Student: The target is toxin YoeB from a Candidatus Uhrbacteria bacterium: MPPEILRITEKKHIIPYLEARQLMQQYEKVKAQLLSGDTFRTSFKELNPQNSGIWSFRINKQFRAHSIFNGNTLRVYKIDNHQ

The starting nanobody, numbered sequentially, is: QVQLVESGGGLVQAGGSLRLSCAVSGRTLSNFDGGWFRQAPGKEREFVATIIWFGSRTLYADSVKGRFTISRDTAKNMVFLQMNSLKIEDTALYYCAVTFAWSKGFEIEESDYQYWGQGTQVTVSS

Here is the predicted structure of the unmutated complex.
């Protein structure tokens, strides 16, 4: 079971990447949902294999974020484009 | 790059008011948590106030509660500190600080703030 998300951080390249692709508004909506505990609408899930420690969540139909926990801090390190 | 510029400091008589402003530039469409800290000569820098974007929550040091109000203008990327009923002990260099790492709680540590201004002097005279 994942820790409660109390804080969300990003590696330094993440925000510039999102800004360049006009994804910031959608991303910020998803961050707010994660902080409120909504794992369903965000599709927040651990990637295979089991216990990988890598957690994915959707930004929109095309983009997902990959993240890892440090305690109750979720650190976003990669934006993945499925298209 | 992110830059913070404070303004609004100055000399004021005890009992007076000042409004500090902090302009945040270098990012657009990014919401942030803002804070004010202060440092008097010979003392360690201390927390004054914070405003957390998520849930629009505010927290104040006990020494300023009821006298100071932190606020923000999201459209202009600005943070403000309205200081009323100023006391001589409020004399300090006031720093604006921000972080783009969103938090659910009110844990106020200097290390949580990513970017800092150079400070604006507030001097309260009798």
């Amino acid at each position: 079971m994942p820790p409660e998300i109390l804080r969300i951080t990003e590696k330094k390249h993440i925000i510039p990447y999102l800004e360049a692709r006009q994804l910031m508004q959608q991303y910020e909506k998803v961050k707010a949902q994660l902080l409120s505990g909504d794992t369903f609408r965000t599709s927040f899930k651990e990637l295979n294999p089991q216990n990988s420690g890598i957690w994915s969540f959707r930004i929109n139909k095309q983009f997902r974020a990959h993240s890892i926990f440090n305690g109750n801090t979720l650190r976003v390190y990669k934006i993945d484009n499925h298209q | 790059q992110v830059q913070l510029v404070e303004s609004g400091g100055g000399l004021v008589q005890a009992g007076g008011s000042l409004r500090l402003s902090c302009a945040v530039s270098g990012r657009t469409l990014s919401n942030f948590d803002g804070g004010w800290f202060r440092q008097a000569p010979g003392k360690e820098r201390e927390f004054v106030a914070t405003i957390i974007w998520f849930g629009s929550r505010t927290l104040y040091a006990d020494s300023v509660k009821g006298r100071f109000t932190i606020s923000r203008d999201t459209a202009k990327n600005m943070v403000f500190l309205q200081m009323n009923s100023l006391k001589i002990e409020d004399t300090a260099l006031y720093y604006c600080a921000v972080t783009f790492a969103w938090s659910k709680g009110f844990e106020i540590e200097e290390s949580d703030y990513q970017y800092w201004g150079q400070g604006t002097q507030v001097t309260v005279s009798s």

Tutor: All structures here are modelled, so every effect on binding is a prediction.

Student: What do R27Y, F54I, F100N and W102P do to the nanobody?

Tutor: The modelled interaction gets weaker, with no reliable pose. In the reference, our starting design, CDR3's W102 pairs backbones with target I8. Proline lacks a backbone NH and may disrupt that pairing, though the other substitutions could contribute.

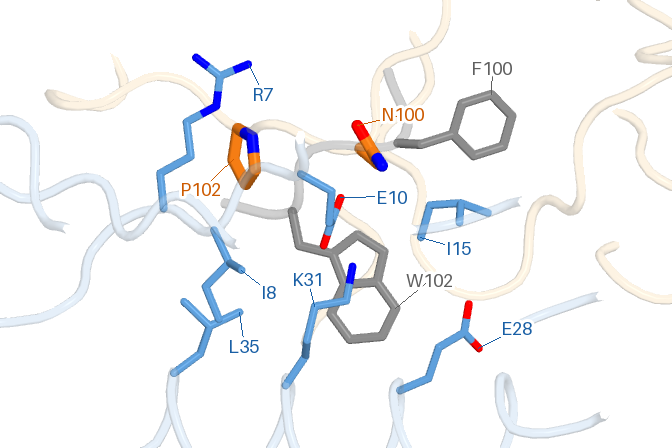
W102P and F100N overlaid on the reference pose near target I8, E10 and K31, with old side chains gray, new ones orange and target residues blue. These views use one predicted model apiece and draw its polar contacts as dashes; the text follows the consensus of the predictions, so the two can differ.

Student: And S30G, N31L, K104H and D112S?

Tutor: This candidate weakens the modelled interaction and leaves its placement uncertain. Leucine cannot reproduce N31's side-chain hydrogen bond to target E28. Mostly neutral histidine and neutral serine are poor replacements in the salt bridges from K104 to target E4 and D112 to target R7.

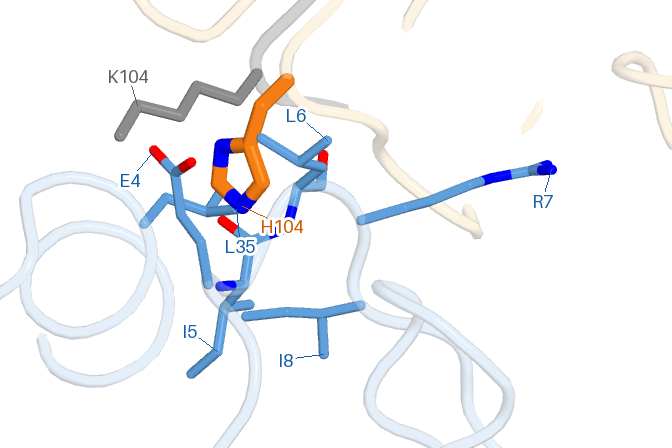
K104H overlaid on the reference pose near target E4, L6 and L35.

Student: How about F54T with K104R?

Tutor: The modelled interaction is weaker, and the pose doubtful. CDR2's F54 lies against the target's helical A32, L35 and S36, which threonine would cover less fully. Arginine keeps the charge but may not fit like lysine, which also hydrogen-bonds to target L35's backbone.

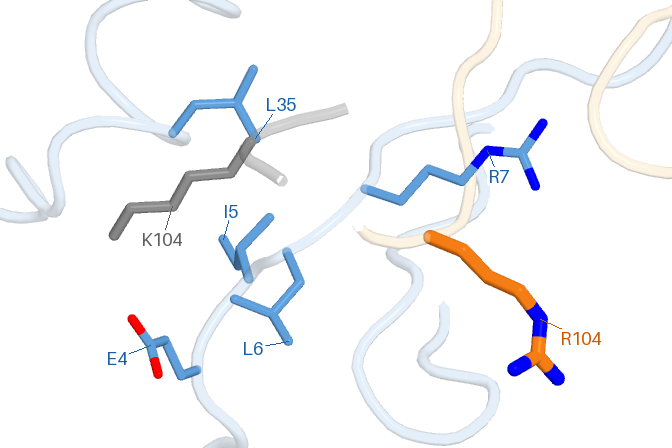
K104R overlaid on the reference pose near target E4, L6 and L35.

Student: What about R27Q, N31F, S103A and K104S?

Tutor: They give a weaker modelled interaction, without a dependable pose. Phenylalanine removes N31's polar group beside target E28, and serine has neither K104's reach nor its charge for target E4. Either could matter.

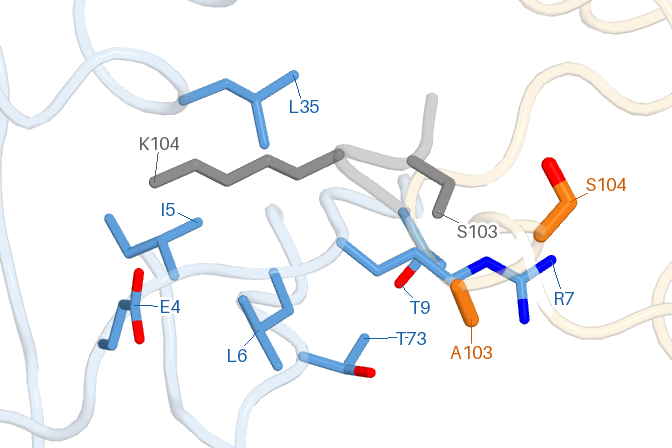
K104S and S103A overlaid on the reference pose near target E4, L6 and R7.

Student: Next, F54Y, T99S, S103D and D112T?

Tutor: The modelled interaction weakens, and no convincing arrangement emerges. Tyrosine keeps F54's ring, but threonine gives up D112's charge. A new acid at 103, near target R7, does not rescue the combination.

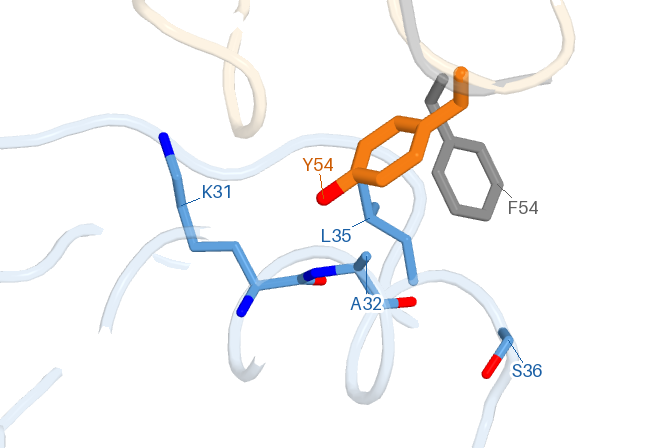
F54Y overlaid on the reference pose near target A32, L35 and S36.

Student: What happens with F54H and W102N?

Tutor: Again the modelled interaction gets weaker, with the pose unresolved. Both original rings rest on target A32 and L35, and more polar replacements probably suit that greasy patch poorly.

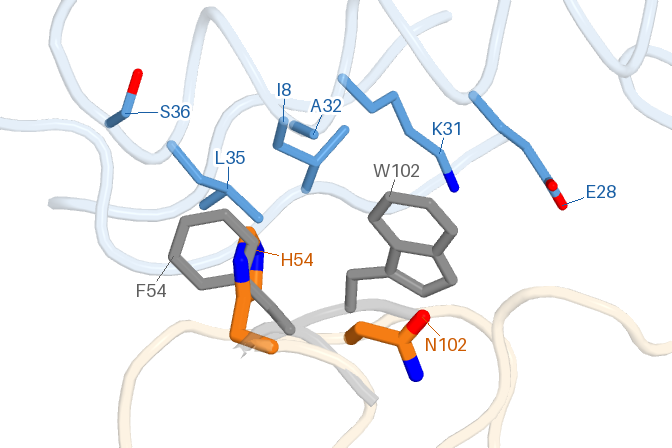
W102N and F54H overlaid on the reference pose near target I8, A32 and L35.

Student: And T28K, F54W, S103E and D112Q?

Tutor: The result is a weaker modelled interaction and an unreliable pose. Lysine might complement target E19, which the binder's T28 only brushes. However, glutamine cannot form D112's salt bridge, and tryptophan may crowd F54's site.

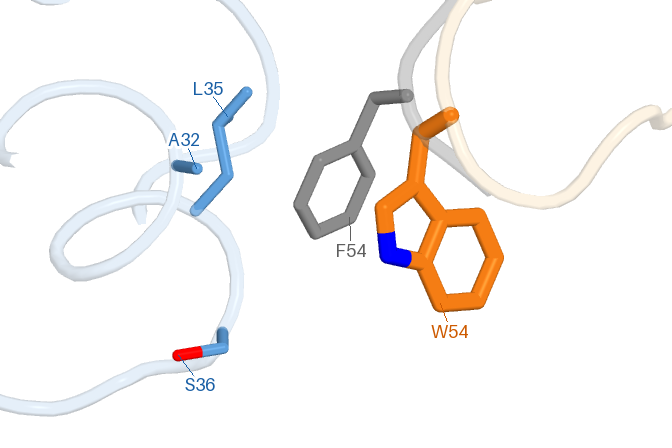
F54W overlaid on the reference pose near target A32, L35 and S36.

Student: How do F54G, S103H, G105A and D112S fare?

Tutor: They weaken the modelled interaction, leaving the binder's position unclear. Glycine removes the ring covering the target helix, while serine removes the charge facing target R7. Their effects cannot be separated.

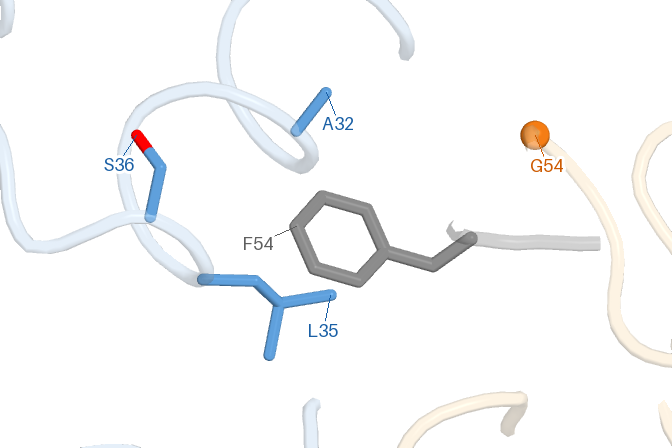
F54G overlaid on the reference pose near target A32, L35 and S36.

Student: What about T28D and S103P?

Tutor: The modelled interaction gets weaker, with no trustworthy pose. Both original residues make only glancing contact, so lost contacts explain little. Aspartate might repel target E19, or proline might distort CDR3 between its backbone pairings with target I8 and L6.

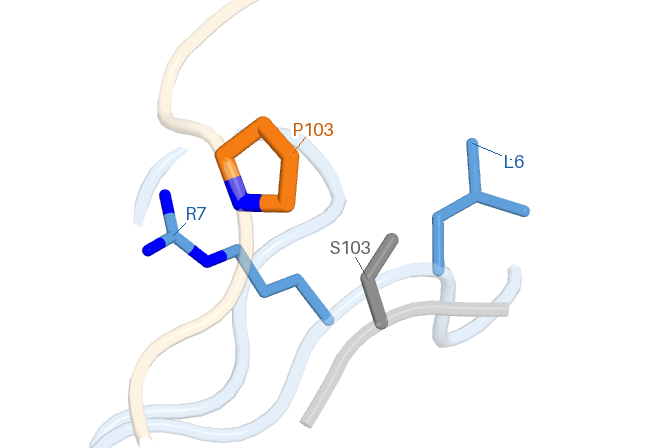
S103P overlaid on the reference pose near target L6 and R7.

Student: Then T99I, F100W, S103T and D112V?

Tutor: This candidate's modelled interaction is weaker, its pose uncertain. The first three positions scarcely meet the target, so losing D112's salt bridge to target R7 is the clearest suspect, though unproven.

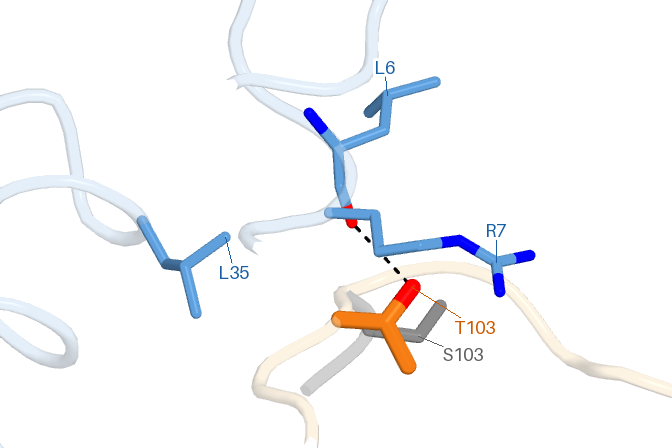
S103T near target L6, R7 and L35.

Student: And S30G with S103T?

Tutor: The modelled interaction gets stronger, and this becomes the reference. T103 hydrogen-bonds to the backbone of target L6, which serine only grazed, while G30 remains peripheral. The new bond plausibly helps, but neither substitution is isolated. Both appeared in weaker candidates, so a poor combination need not condemn every member.

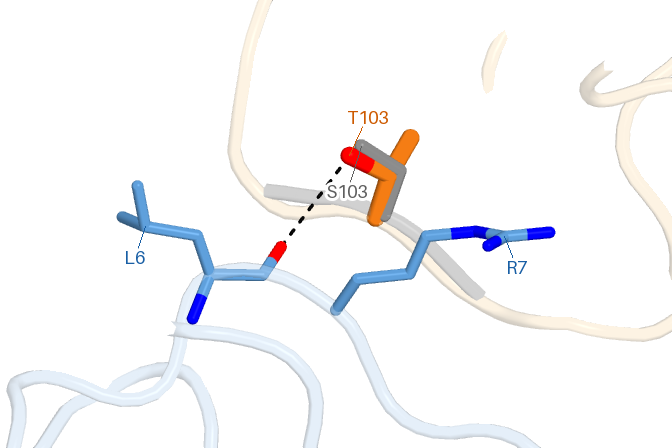
S103T beside target L6 and R7.

Student: From there, F100L and T103I?

Tutor: The modelled interaction becomes much weaker, without a credible pose. Isoleucine lacks the hydroxyl that presumably bonds T103 to target L6. F100 hardly contacts the target, although it might support the loop's shape.

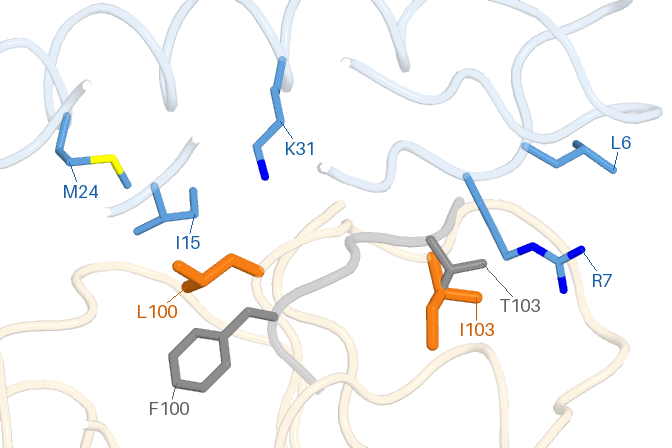
F100L and T103I near target L6, R7 and K31.

Student: How about R27S and W102R?

Tutor: They sharply weaken the modelled interaction and leave the pose in doubt. Serine shortens CDR1's R27, which leans on target I15. Arginine at 102 brings positive charge near target K31 and hydrophobic L35, probably an awkward fit.

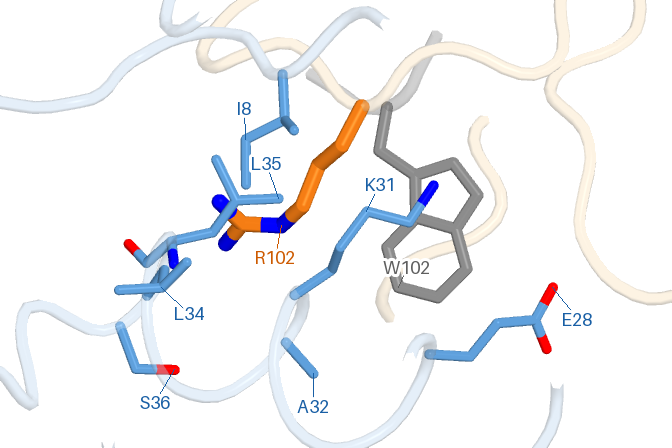
W102R overlaid on the reference pose near target E28, K31 and L35.

Student: And A101D with W102M?

Tutor: The modelled interaction is far weaker, with no settled pose. A101 sits against target T9, where aspartate could be cramped or stripped of water. Methionine stays hydrophobic but replaces W102's rigid ring with a flexible chain. Either may be responsible.

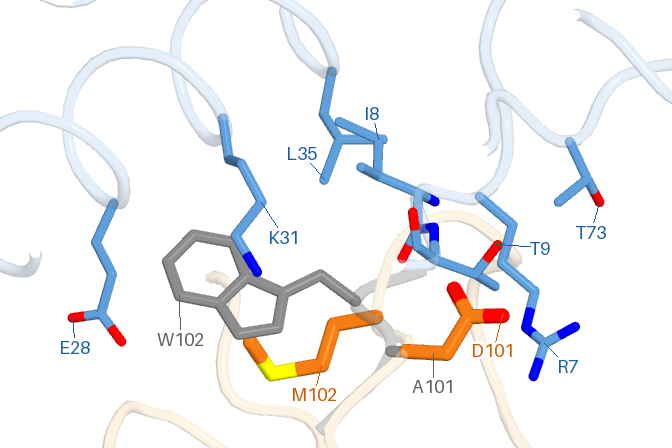
W102M and A101D overlaid on the reference pose near target I8, T9 and L35.

Student: What does G30A do?

Tutor: It strengthens the modelled interaction and is carried forward. G30 only skimmed target M24 and E28, whereas A30's backbone hydrogen-bonds to target E19, and the binder's F100 now meets target I15. This substitution alone earns the credit, perhaps because alanine restricts CDR1's flexibility.

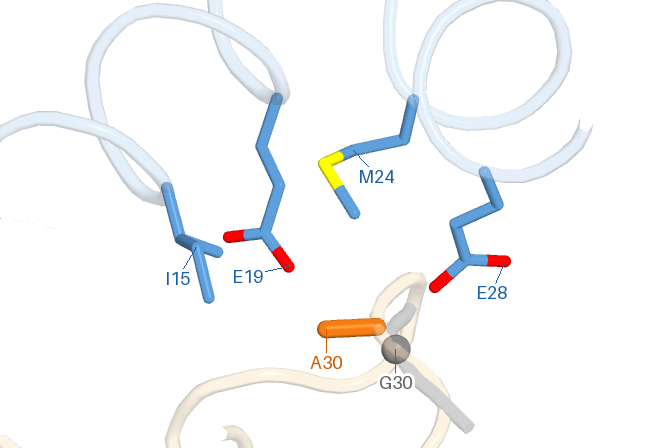
G30A near target I15, E19, M24 and E28.

Student: What about W102V, T103S, E107D and I108T?

Tutor: The modelled interaction gets much stronger, making this the reference. The pose shifts. V102 keeps the backbone pairing with target I8 but gives up tryptophan's helix contacts, while the binder's W53 gains contact with target E28 and K31. S103 trades threonine's hydrogen bond for contact with target R7. D107 forms a salt bridge to R7, where E107 had no lasting contact; position 108 still has none.

The binder's N31 gains a hydrogen bond to target K31 but loses its backbone bond to target E28, and the contacts gained with G30A disappear. Smaller valine may let the binder resettle, but no substitution can take sole credit.

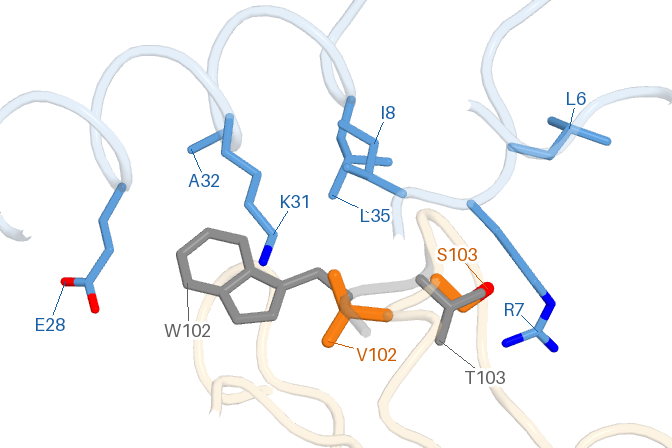
W102V and T103S near target R7, I8, K31 and L35.

Student: And W53N, S103K, K104M and D112S?

Tutor: The modelled interaction weakens greatly, and no pose is convincing. Asparagine removes W53's broad cover of the target helix, methionine and serine forfeit salt bridges to target E4 and R7, and K103 may repel R7.

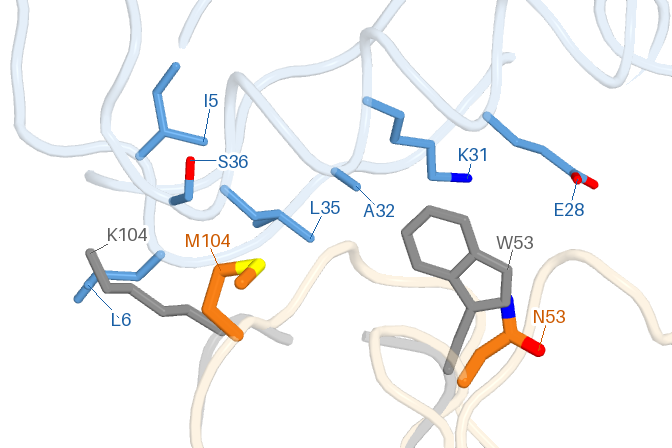
K104M and W53N overlaid on the reference pose near target L6, E28, K31 and L35.

Student: Which design is best overall?

Tutor: The current reference, carrying S30A, W102V, E107D and I108T relative to the start. Its modelled interaction is far stronger, and its interface confidently predicted: QVQLVESGGGLVQAGGSLRLSCAVSGRTLANFDGGWFRQAPGKEREFVATIIWFGSRTLYADSVKGRFTISRDTAKNMVFLQMNSLKIEDTALYYCAVTFAVSKGFDTEESDYQYWGQGTQVTVSS

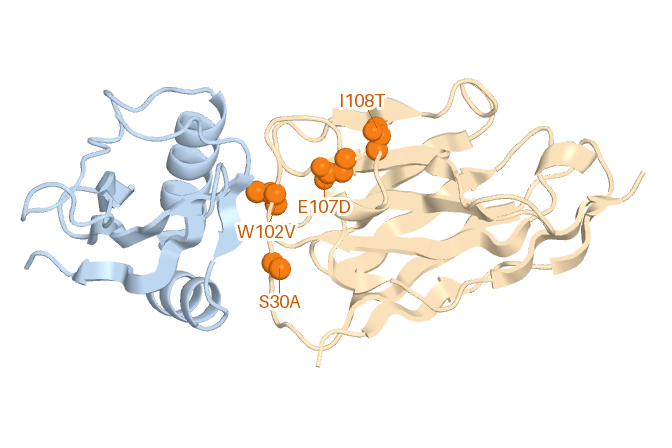
The final complex, with the target pale blue, the binder pale orange and side chains differing from the start as orange spheres.

Student: So what does this target want from a binder?

Tutor: The predictions favor a CDR3 that pairs backbones with target I8 and L6 through V102 and K104, with lysine's positive charge reaching target E4. They favor acids at 107 and 112 for target R7, alongside small A101 and a small hydroxyl-bearing residue at 103. On the helical surface, they favor aromatic W53 and F54 over target A32 and L35, polar N31 for target E28 and K31, and L29 against target E19, with alanine preferred to glycine at 30.

They argue against neutralizing 104 or 112, replacing the CDR2 rings, or putting proline or positive charge at 102 or 103. Those warnings come from combined substitutions with uncertain poses, so each is tentative.